A lysine juts from a helix of the EXLDI protein, with glutamates a turn away on either side. Together with neighboring strands, this charged helix forms the site for an antibody Fv. Every structure and outcome here is a model's prediction, untested by experiment.

Target: MYYKRVELKVTNQGIHEHKIFQGVKIFSRSKLSKDQKSILTQKIYLTPKQNIVYYQRTDVNYDQNWQHKKDYYELAYDQLDREIVFKVCQDFDELCPFLESELLEKLKEKQAAGKFFEKLDI

Starting Fv: VH: EVQLVESGGGLVQPGGSLRLSCAASGFNLIFATIHWVRQAPGKGLEWLGEINVFDEDTDYADSVKGRFTISADTSKNTAYLQMNSLRAEDTAVYYCARVDNDKYTDAFDYWGQGTLVTVSS VL: DIQMTQSPSSLSASVGDRVTITCRASQDIYKYLAWYQQKPGKAPKLLIYSANKLQSGVPSRFSGSGSGTDFTLTISSLQPEDFATYYCQQDLELPFTFGQGTKVEIK

Co-folded model of the target and the binder:
Amino acid sequence: MYYKRVELKVTNQGIHEHKIFQGVKIFSRSKLSKDQKSILTQKIYLTPKQNIVYYQRTDVNYDQNWQHKKDYYELAYDQLDREIVFKVCQDFDELCPFLESELLEKLKEKQAAGKFFEKLDI
Amino acid sequence: EVQLVESGGGLVQPGGSLRLSCAASGFNLIFATIHWVRQAPGKGLEWLGEINVFDEDTDYADSVKGRFTISADTSKNTAYLQMNSLRAEDTAVYYCARVDNDKYTDAFDYWGQGTLVTVSS
Amino acid sequence: DIQMTQSPSSLSASVGDRVTITCRASQDIYKYLAWYQQKPGKAPKLLIYSANKLQSGVPSRFSGSGSGTDFTLTISSLQPEDFATYYCQQDLELPFTFGQGTKVEIK
Repeated sequence: MYYKRVELKVTNQGIHEHKIFQGVKIFSRSKLSKDQKSILTQKIYLTPKQNIVYYQRTDVNYDQNWQHKKDYYELAYDQLDREIVFKVCQDFDELCPFLESELLEKLKEKQAAGKFFEKLDI
Repeated sequence: EVQLVESGGGLVQPGGSLRLSCAASGFNLIFATIHWVRQAPGKGLEWLGEINVFDEDTDYADSVKGRFTISADTSKNTAYLQMNSLRAEDTAVYYCARVDNDKYTDAFDYWGQGTLVTVSS
Repeated sequence: DIQMTQSPSSLSASVGDRVTITCRASQDIYKYLAWYQQKPGKAPKLLIYSANKLQSGVPSRFSGSGSGTDFTLTISSLQPEDFATYYCQQDLELPFTFGQGTKVEIK
């Protein structure tokens, strides 16, 4: 597994940022909320220094044809700052508010077992 | 009921291209991670790649990276495997499979019946 | 990549026999192992996930055990419908990898 350039769009109190880092994706999922009104996307990366990057975005579930609504999510980007979580931490236990304990245990085990390399273009 | 159905297999010459379809029913593809797995005649199973459909995030096995592309069309509830620069060793039955997002495992709980791709001159 | 090695490659057994198939990983995969059954001309079917958890709808004569690098699938009393090829798979890291298979045949 190789670290690669990751770019995440984040809004913090109306300020738009692009978070750019070297990372390996170890988790990604999208799911409906229980009331079916929103879609929760979660992504987790490891950095070369073994920091954990947690990204969470909530999107509005307007209809079932999301491919045709992709531009709508870009339009709503400025209005989602309170629905984006971007957290850098050193311990998976800091993610307890966001993830189930069984999933946190799997992620710890993926980190321990993983072999992560920087790609050298030399 | 959850069901996956592959289609689009057939005979193709080396260097050719083919697109496979994976039609899903009984669940919304947009919330799924779809995997492609192949099995050469009389051989074992080989993982080829995955797509997280909502964010269009993909990963590929080294054996197919750069030649195969996984995509999805949520309006048709269908995932695709575009295969380019086909070789004789790509001859296999191709399966699509799903991971249950509510479990803490990446085991494949549903598979399609497969579609045969034969690469021969 | 994590290599998965099954043993035996094939076996012959009679209805009612206890059958044991083993799977070894090239590194620690903790409990992240699945077992599949495949009959000729059919897709694989999930039997066991997370090393020892029985998939819904799978008969209780199937069981899994092990952790780390050594895993076992057991069929406590072989039935006529159990003659098939069995595969293990690690699901800890990409690329996911499968054992070479174990064919269970009628004696």

Numbering is sequential along each chain. Antibody residues are marked VH or VL, and unmarked residues are the target's, including that lysine, Lys106. Each mutant is built on and compared with the reference, the best design so far.

What does reversing a CDR-L2 charge with VL K53E do? The predicted likelihood of binding hardly moves. Neither side chain keeps a steady contact with the target, so the charge probably has little to act on. The reference stays.

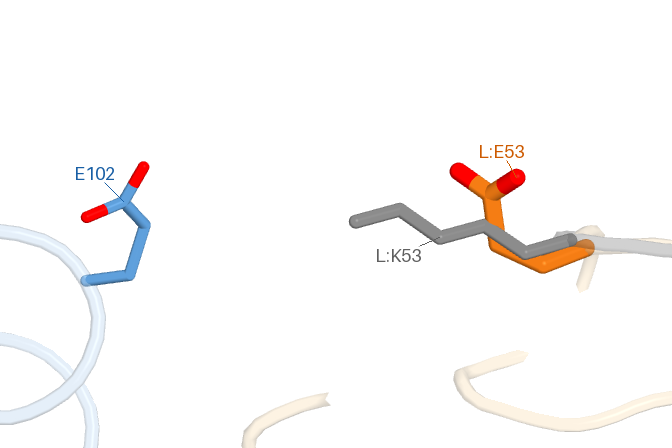
VL K53E is shown with Glu102, with the old side chain gray, the new one orange and the target blue. Each close-up shows one of several predicted models, with close polar atoms joined by dashes; some don't hold up in repeat predictions, and the text doesn't count them.

How do VH F54R and VL Y32G fare together? The mutant is far less likely to bind, by the model, and is dropped. In CDR-H2, VH Phe54 lies against Ser30, Ile39, Asp59 and Trp66. In CDR-L1, VL Tyr32 rests on Lys106 and Glu109, hydrogen-bonding to the latter. Without these rings no reliable pose emerges, and either loss could be responsible.

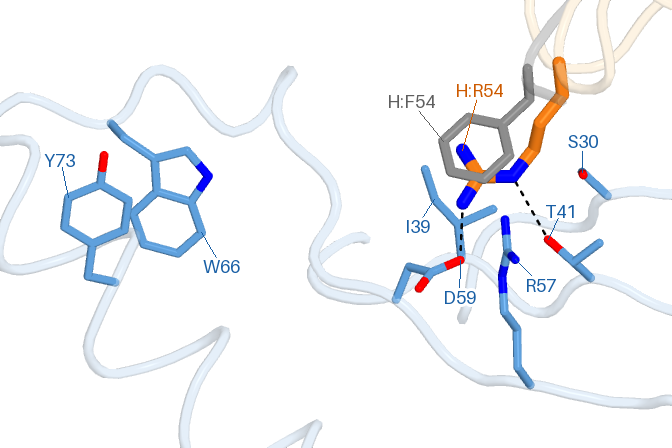
VH F54R is shown with Ser30, Ile39, Asp59 and Trp66.

What follows from VH I30R in CDR-H1? By the model, binding becomes more likely. The isoleucine leans on Trp66, whereas the arginine reaches Tyr72, and an aromatic ring can suit its flat, charged tip. VH Asp55 gains a salt bridge to Lys25 and VL Leu92 meets Ala113, although VH Phe54 leaves Ile39, Asp59 and Trp66. The benefit may lie in this wider adjustment. The mutant becomes the reference.

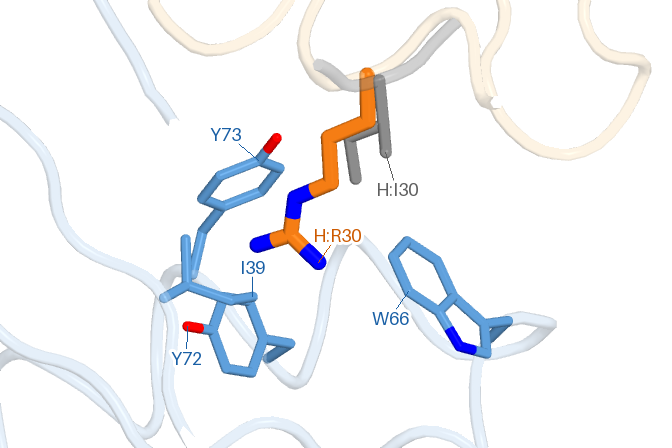
VH I30R is shown with Ile39, Trp66, Tyr72 and Tyr73.

What about VH D57F with VH T105D? Predicted binding is much less likely, and neither is kept. The antibody takes a different pose, with VH Phe57 against Glu7 where the aspartate pairs with Lys25. In CDR-H3, VH Thr105 grazes Lys106, but its replacement finds no steady partner. The lost salt bridge is a plausible cause, though untested alone.

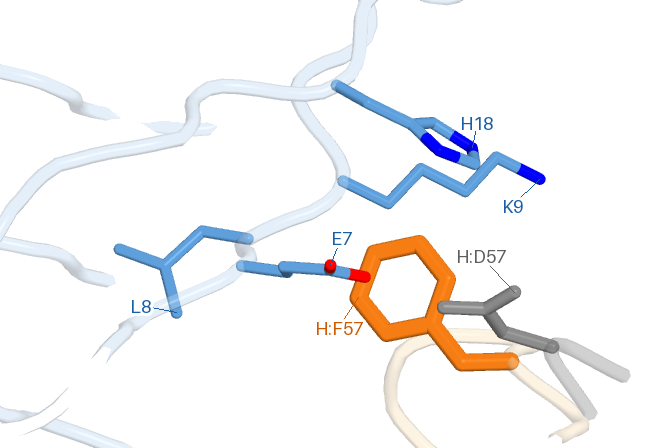
VH D57F is shown with Glu7, Leu8, Lys9 and His18, with the old binder laid onto the new pose.

How do glutamines serve in VH R30Q and VH F54Q? The model makes this mutant less likely to bind, so the reference holds. VH Gln30 only brushes Ser30 and Ile39 in place of resting on Tyr72. VH Gln54 keeps the phenylalanine's contact with Ser30 but not with Thr41. Thinner packing at either position may be the cost.

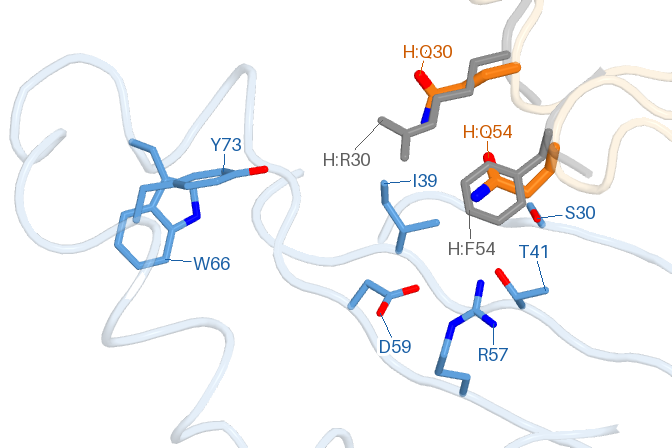
VH F54Q and VH R30Q are shown with Ser30, Ile39, Thr41 and Trp66.

What happens when VH D55N removes a CDR-H2 charge? The mutant is about as likely to bind, by the model, and is not adopted. Salt bridges to Lys25 and Lys43 give way to hydrogen bonds with Ser28 and Ser30, while neighboring contacts reshuffle. The exchange appears roughly even.

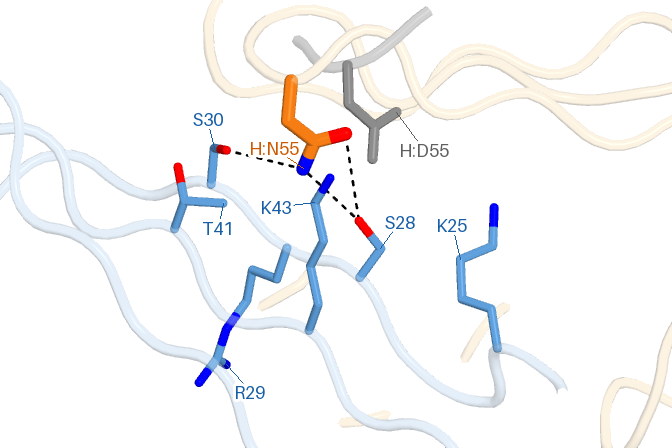
VH D55N is shown with Lys25, Ser28, Ser30 and Lys43.

Where does combining VH F54S and VL L92F lead? It gives a design more likely to bind, by the model, and a new reference. In CDR-L3, the leucine contacts Lys110 and Ala113, with a backbone hydrogen bond to Lys110. The phenylalanine gives up that bond but spreads across Glu109, Lys110, Ala113 and Lys115, whose carbon-rich portions can support a ring. VH Ser54 only skims the strand that its predecessor rests on. The pose shifts, VH Asp55 leaves Lys43, the backbone of VH Asn101 bonds to Arg29, and VH Asp102 pairs with Lys31. The credit cannot be divided between the mutations.

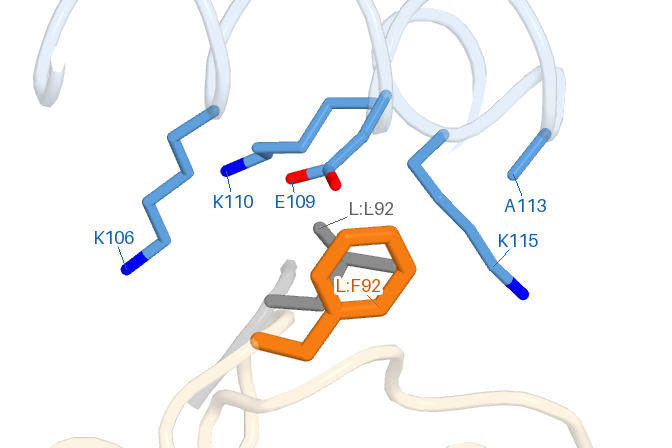
VL L92F is shown with Glu109, Lys110, Ala113 and Lys115.

What comes of VH R30S with VL Y32F? The modelled chance of binding falls sharply, and both are discarded. VH Arg30 pairs with Asp63 in this reference, whereas serine merely grazes Ser30. VL Phe32 stays on Lys106 but, lacking a hydroxyl, cannot hydrogen-bond to Glu109. Either polar loss could matter.

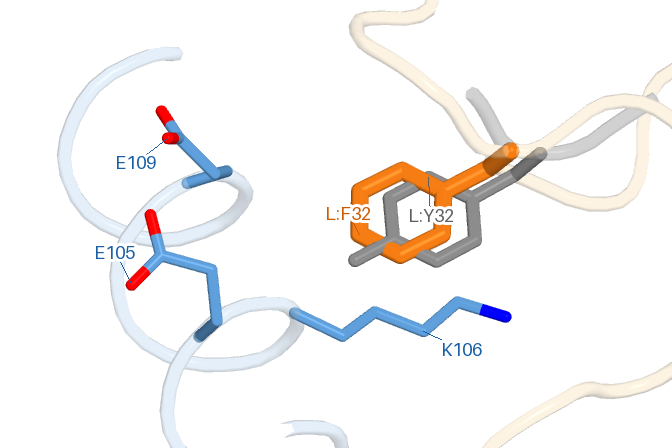
VL Y32F is shown with Glu105, Lys106 and Glu109.

How does the interface take VH D106W and VL Y32N? This mutant is far less likely to bind in the model and is set aside. VH Trp106 lies against Lys106 but cannot replace the aspartate's salt bridge. VL Asn32 hydrogen-bonds to Lys106 and Glu109 without the tyrosine's packing. The pose shifts, and CDR-H3 lets go of Arg29 and Lys31. Lys106 may need a countercharge, a covering ring or both.

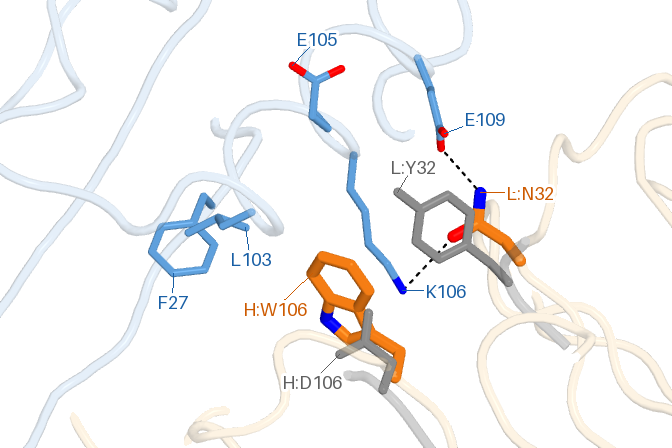
VL Y32N and VH D106W are shown with Leu103, Glu105, Lys106 and Glu109.

What does proline do to CDR-H3 in VH Y104P? Binding is about as likely as before, by the model. Proline rests on Glu102 as tyrosine does, suggesting that this contact needs no aromatic ring. The reference keeps its tyrosine.

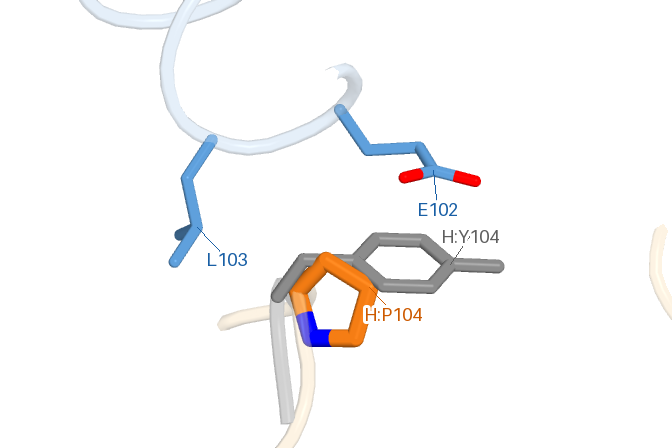
VH Y104P is shown with Glu102 and Leu103.

And VH Y104H alongside VL Y32S? The model rates binding far less likely, leaving the reference in place. VH His104 keeps Glu102 and adds Glu100, but VL Ser32 has no steady hold on Lys106 or Glu109. Nearby, VL Gln27 loses Lys115, VL Lys31 loses Glu105, and VL Asp91 loses its backbone bond to Lys106. Since VH position 104 tolerates proline, the serine is the likelier cause.

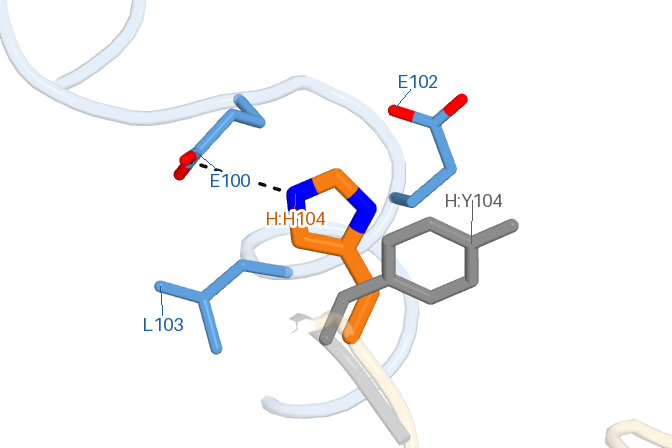
VH Y104H is shown with Glu100, Glu102 and Leu103.

What is the effect of VL Y32I with VL L94V? The pair is much less likely to bind, by the model, and is not retained. No dependable pose forms. VL Leu94 has no steady contact to lose, so suspicion falls on the isoleucine, which offers the helix neither a flat face nor a hydrogen bond donor.

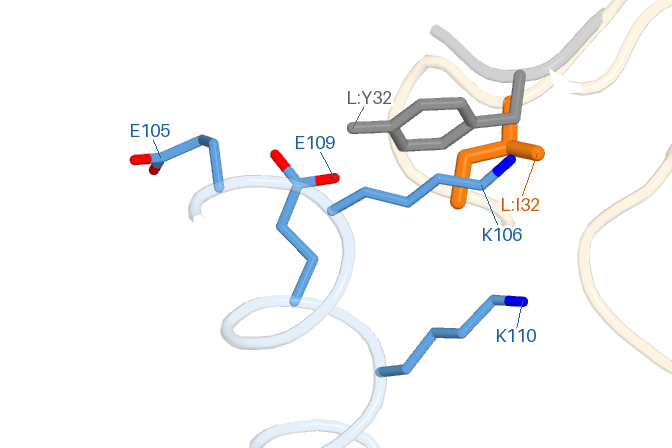
VL Y32I is shown with Glu105, Lys106, Glu109 and Lys110.

What do VH F31S and VL F92V bring? Predicted binding becomes far less likely, and the reference stands. In CDR-H1, VH Phe31 covers Ser30, Lys31, Leu32 and Ile39, a partly hydrophobic patch that serine hardly reaches. VL Val92 regains the backbone bond to Lys110 but abandons Glu109, Ala113 and Lys115. The pose shifts, perhaps because both chains lose packing.

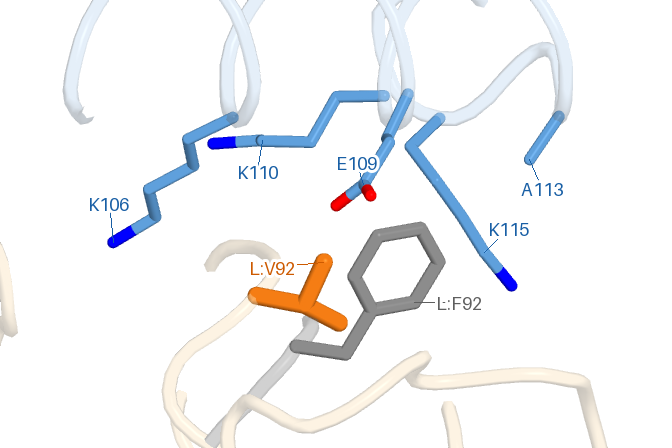
VL F92V is shown with Glu109, Lys110, Ala113 and Lys115.

How do VH T33K and VL Y32W compare? By the model, this mutant is more likely to bind, and it becomes the reference. Tryptophan preserves the tyrosine's contact with Lys106 and hydrogen bond to Glu109, presumably through its ring NH, while its packing moves from Glu109 to Glu102. VH Lys33 just reaches Ser28, where threonine has no steady contact, and VH Asn101 gains a bond to the Ser30 backbone. The larger ring is a plausible source of the gain, but it is not isolated.

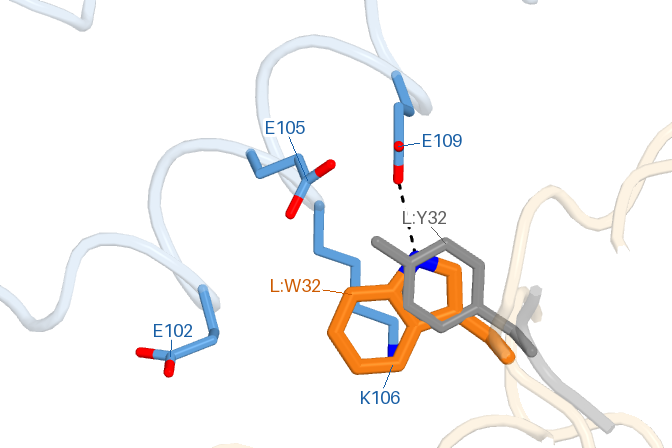
VL Y32W is shown with Glu102, Glu105, Lys106 and Glu109.

What does VL F92I do alone? It leaves the design less likely to bind, by the model, so phenylalanine stays. Isoleucine holds Glu109 and Lys110 but misses Ala113 and Lys115. Although VL Asp91 gains a salt bridge to Lys106, CDR-H3 loses bonds to Arg29, Ser30 and Lys31. The ring's reach seems to help seat both chains.

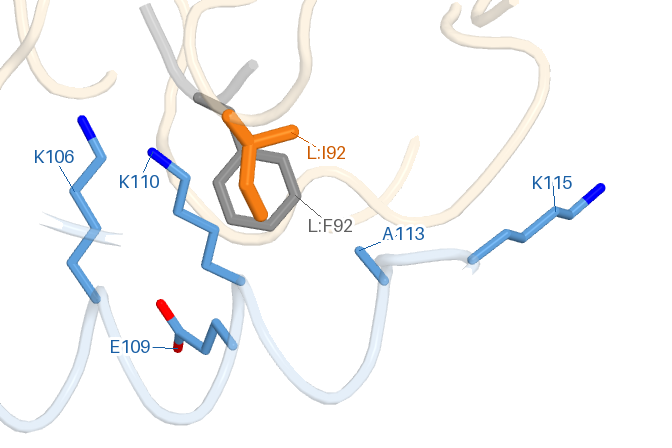
VL F92I is shown with Glu109, Lys110, Ala113 and Lys115.

What changes with VH N28D and VL E93D? The predicted likelihood of binding stays about level, and neither is carried forward. VH position 28 has no steady contact either way. The shorter VL Asp93 still touches Lys115 but moves its salt bridge from there to Lys110, apparently an even trade.

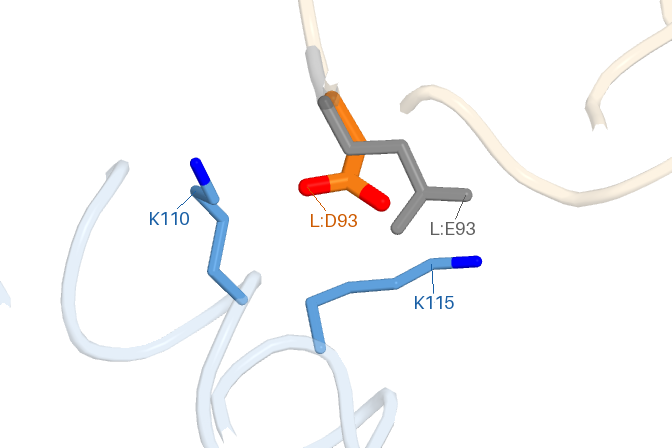
VL E93D is shown with Lys110 and Lys115.

The best design carries VH I30R, T33K and F54S with VL Y32W and L92F. By the model, it is far more likely to bind than the starting Fv, and its interface is confidently predicted.

Final Fv: VH: EVQLVESGGGLVQPGGSLRLSCAASGFNLRFAKIHWVRQAPGKGLEWLGEINVSDEDTDYADSVKGRFTISADTSKNTAYLQMNSLRAEDTAVYYCARVDNDKYTDAFDYWGQGTLVTVSS VL: DIQMTQSPSSLSASVGDRVTITCRASQDIYKWLAWYQQKPGKAPKLLIYSANKLQSGVPSRFSGSGSGTDFTLTISSLQPEDFATYYCQQDFELPFTFGQGTKVEIK

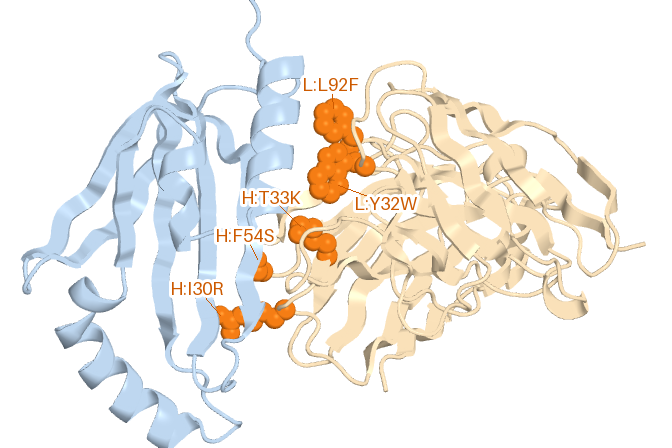
The final complex is shown with the target pale blue, the binder pale orange and side chains that differ from the start as orange spheres.

For this target, the predictions favor aromatic rings laid along the charged helix. VL position 32 does best with tryptophan or tyrosine, which cover Lys106 and donate a hydrogen bond to Glu109. VL position 92 suits a phenylalanine reaching from Glu109 to Lys115. On the strands, the favored design keeps VH Phe31 over Leu32 and Ile39, with arginine at VH position 30, though its partner varies with the pose. Acidic side chains answer the target's lysines: VH Asp57 meets Lys25, VH Asp102 meets Lys31, and VH Asp106 meets Lys106.

The model allows some latitude at VH positions 28, 55 and 104 and VL positions 53 and 93, and VH position 54 can be small. It argues against a smaller aliphatic residue at VL position 92. On the evidence of paired mutations only, it also disfavors losing the ring or the donor at VL position 32, shrinking VH Phe31, or replacing VH Asp57 or VH Asp106 with aromatics.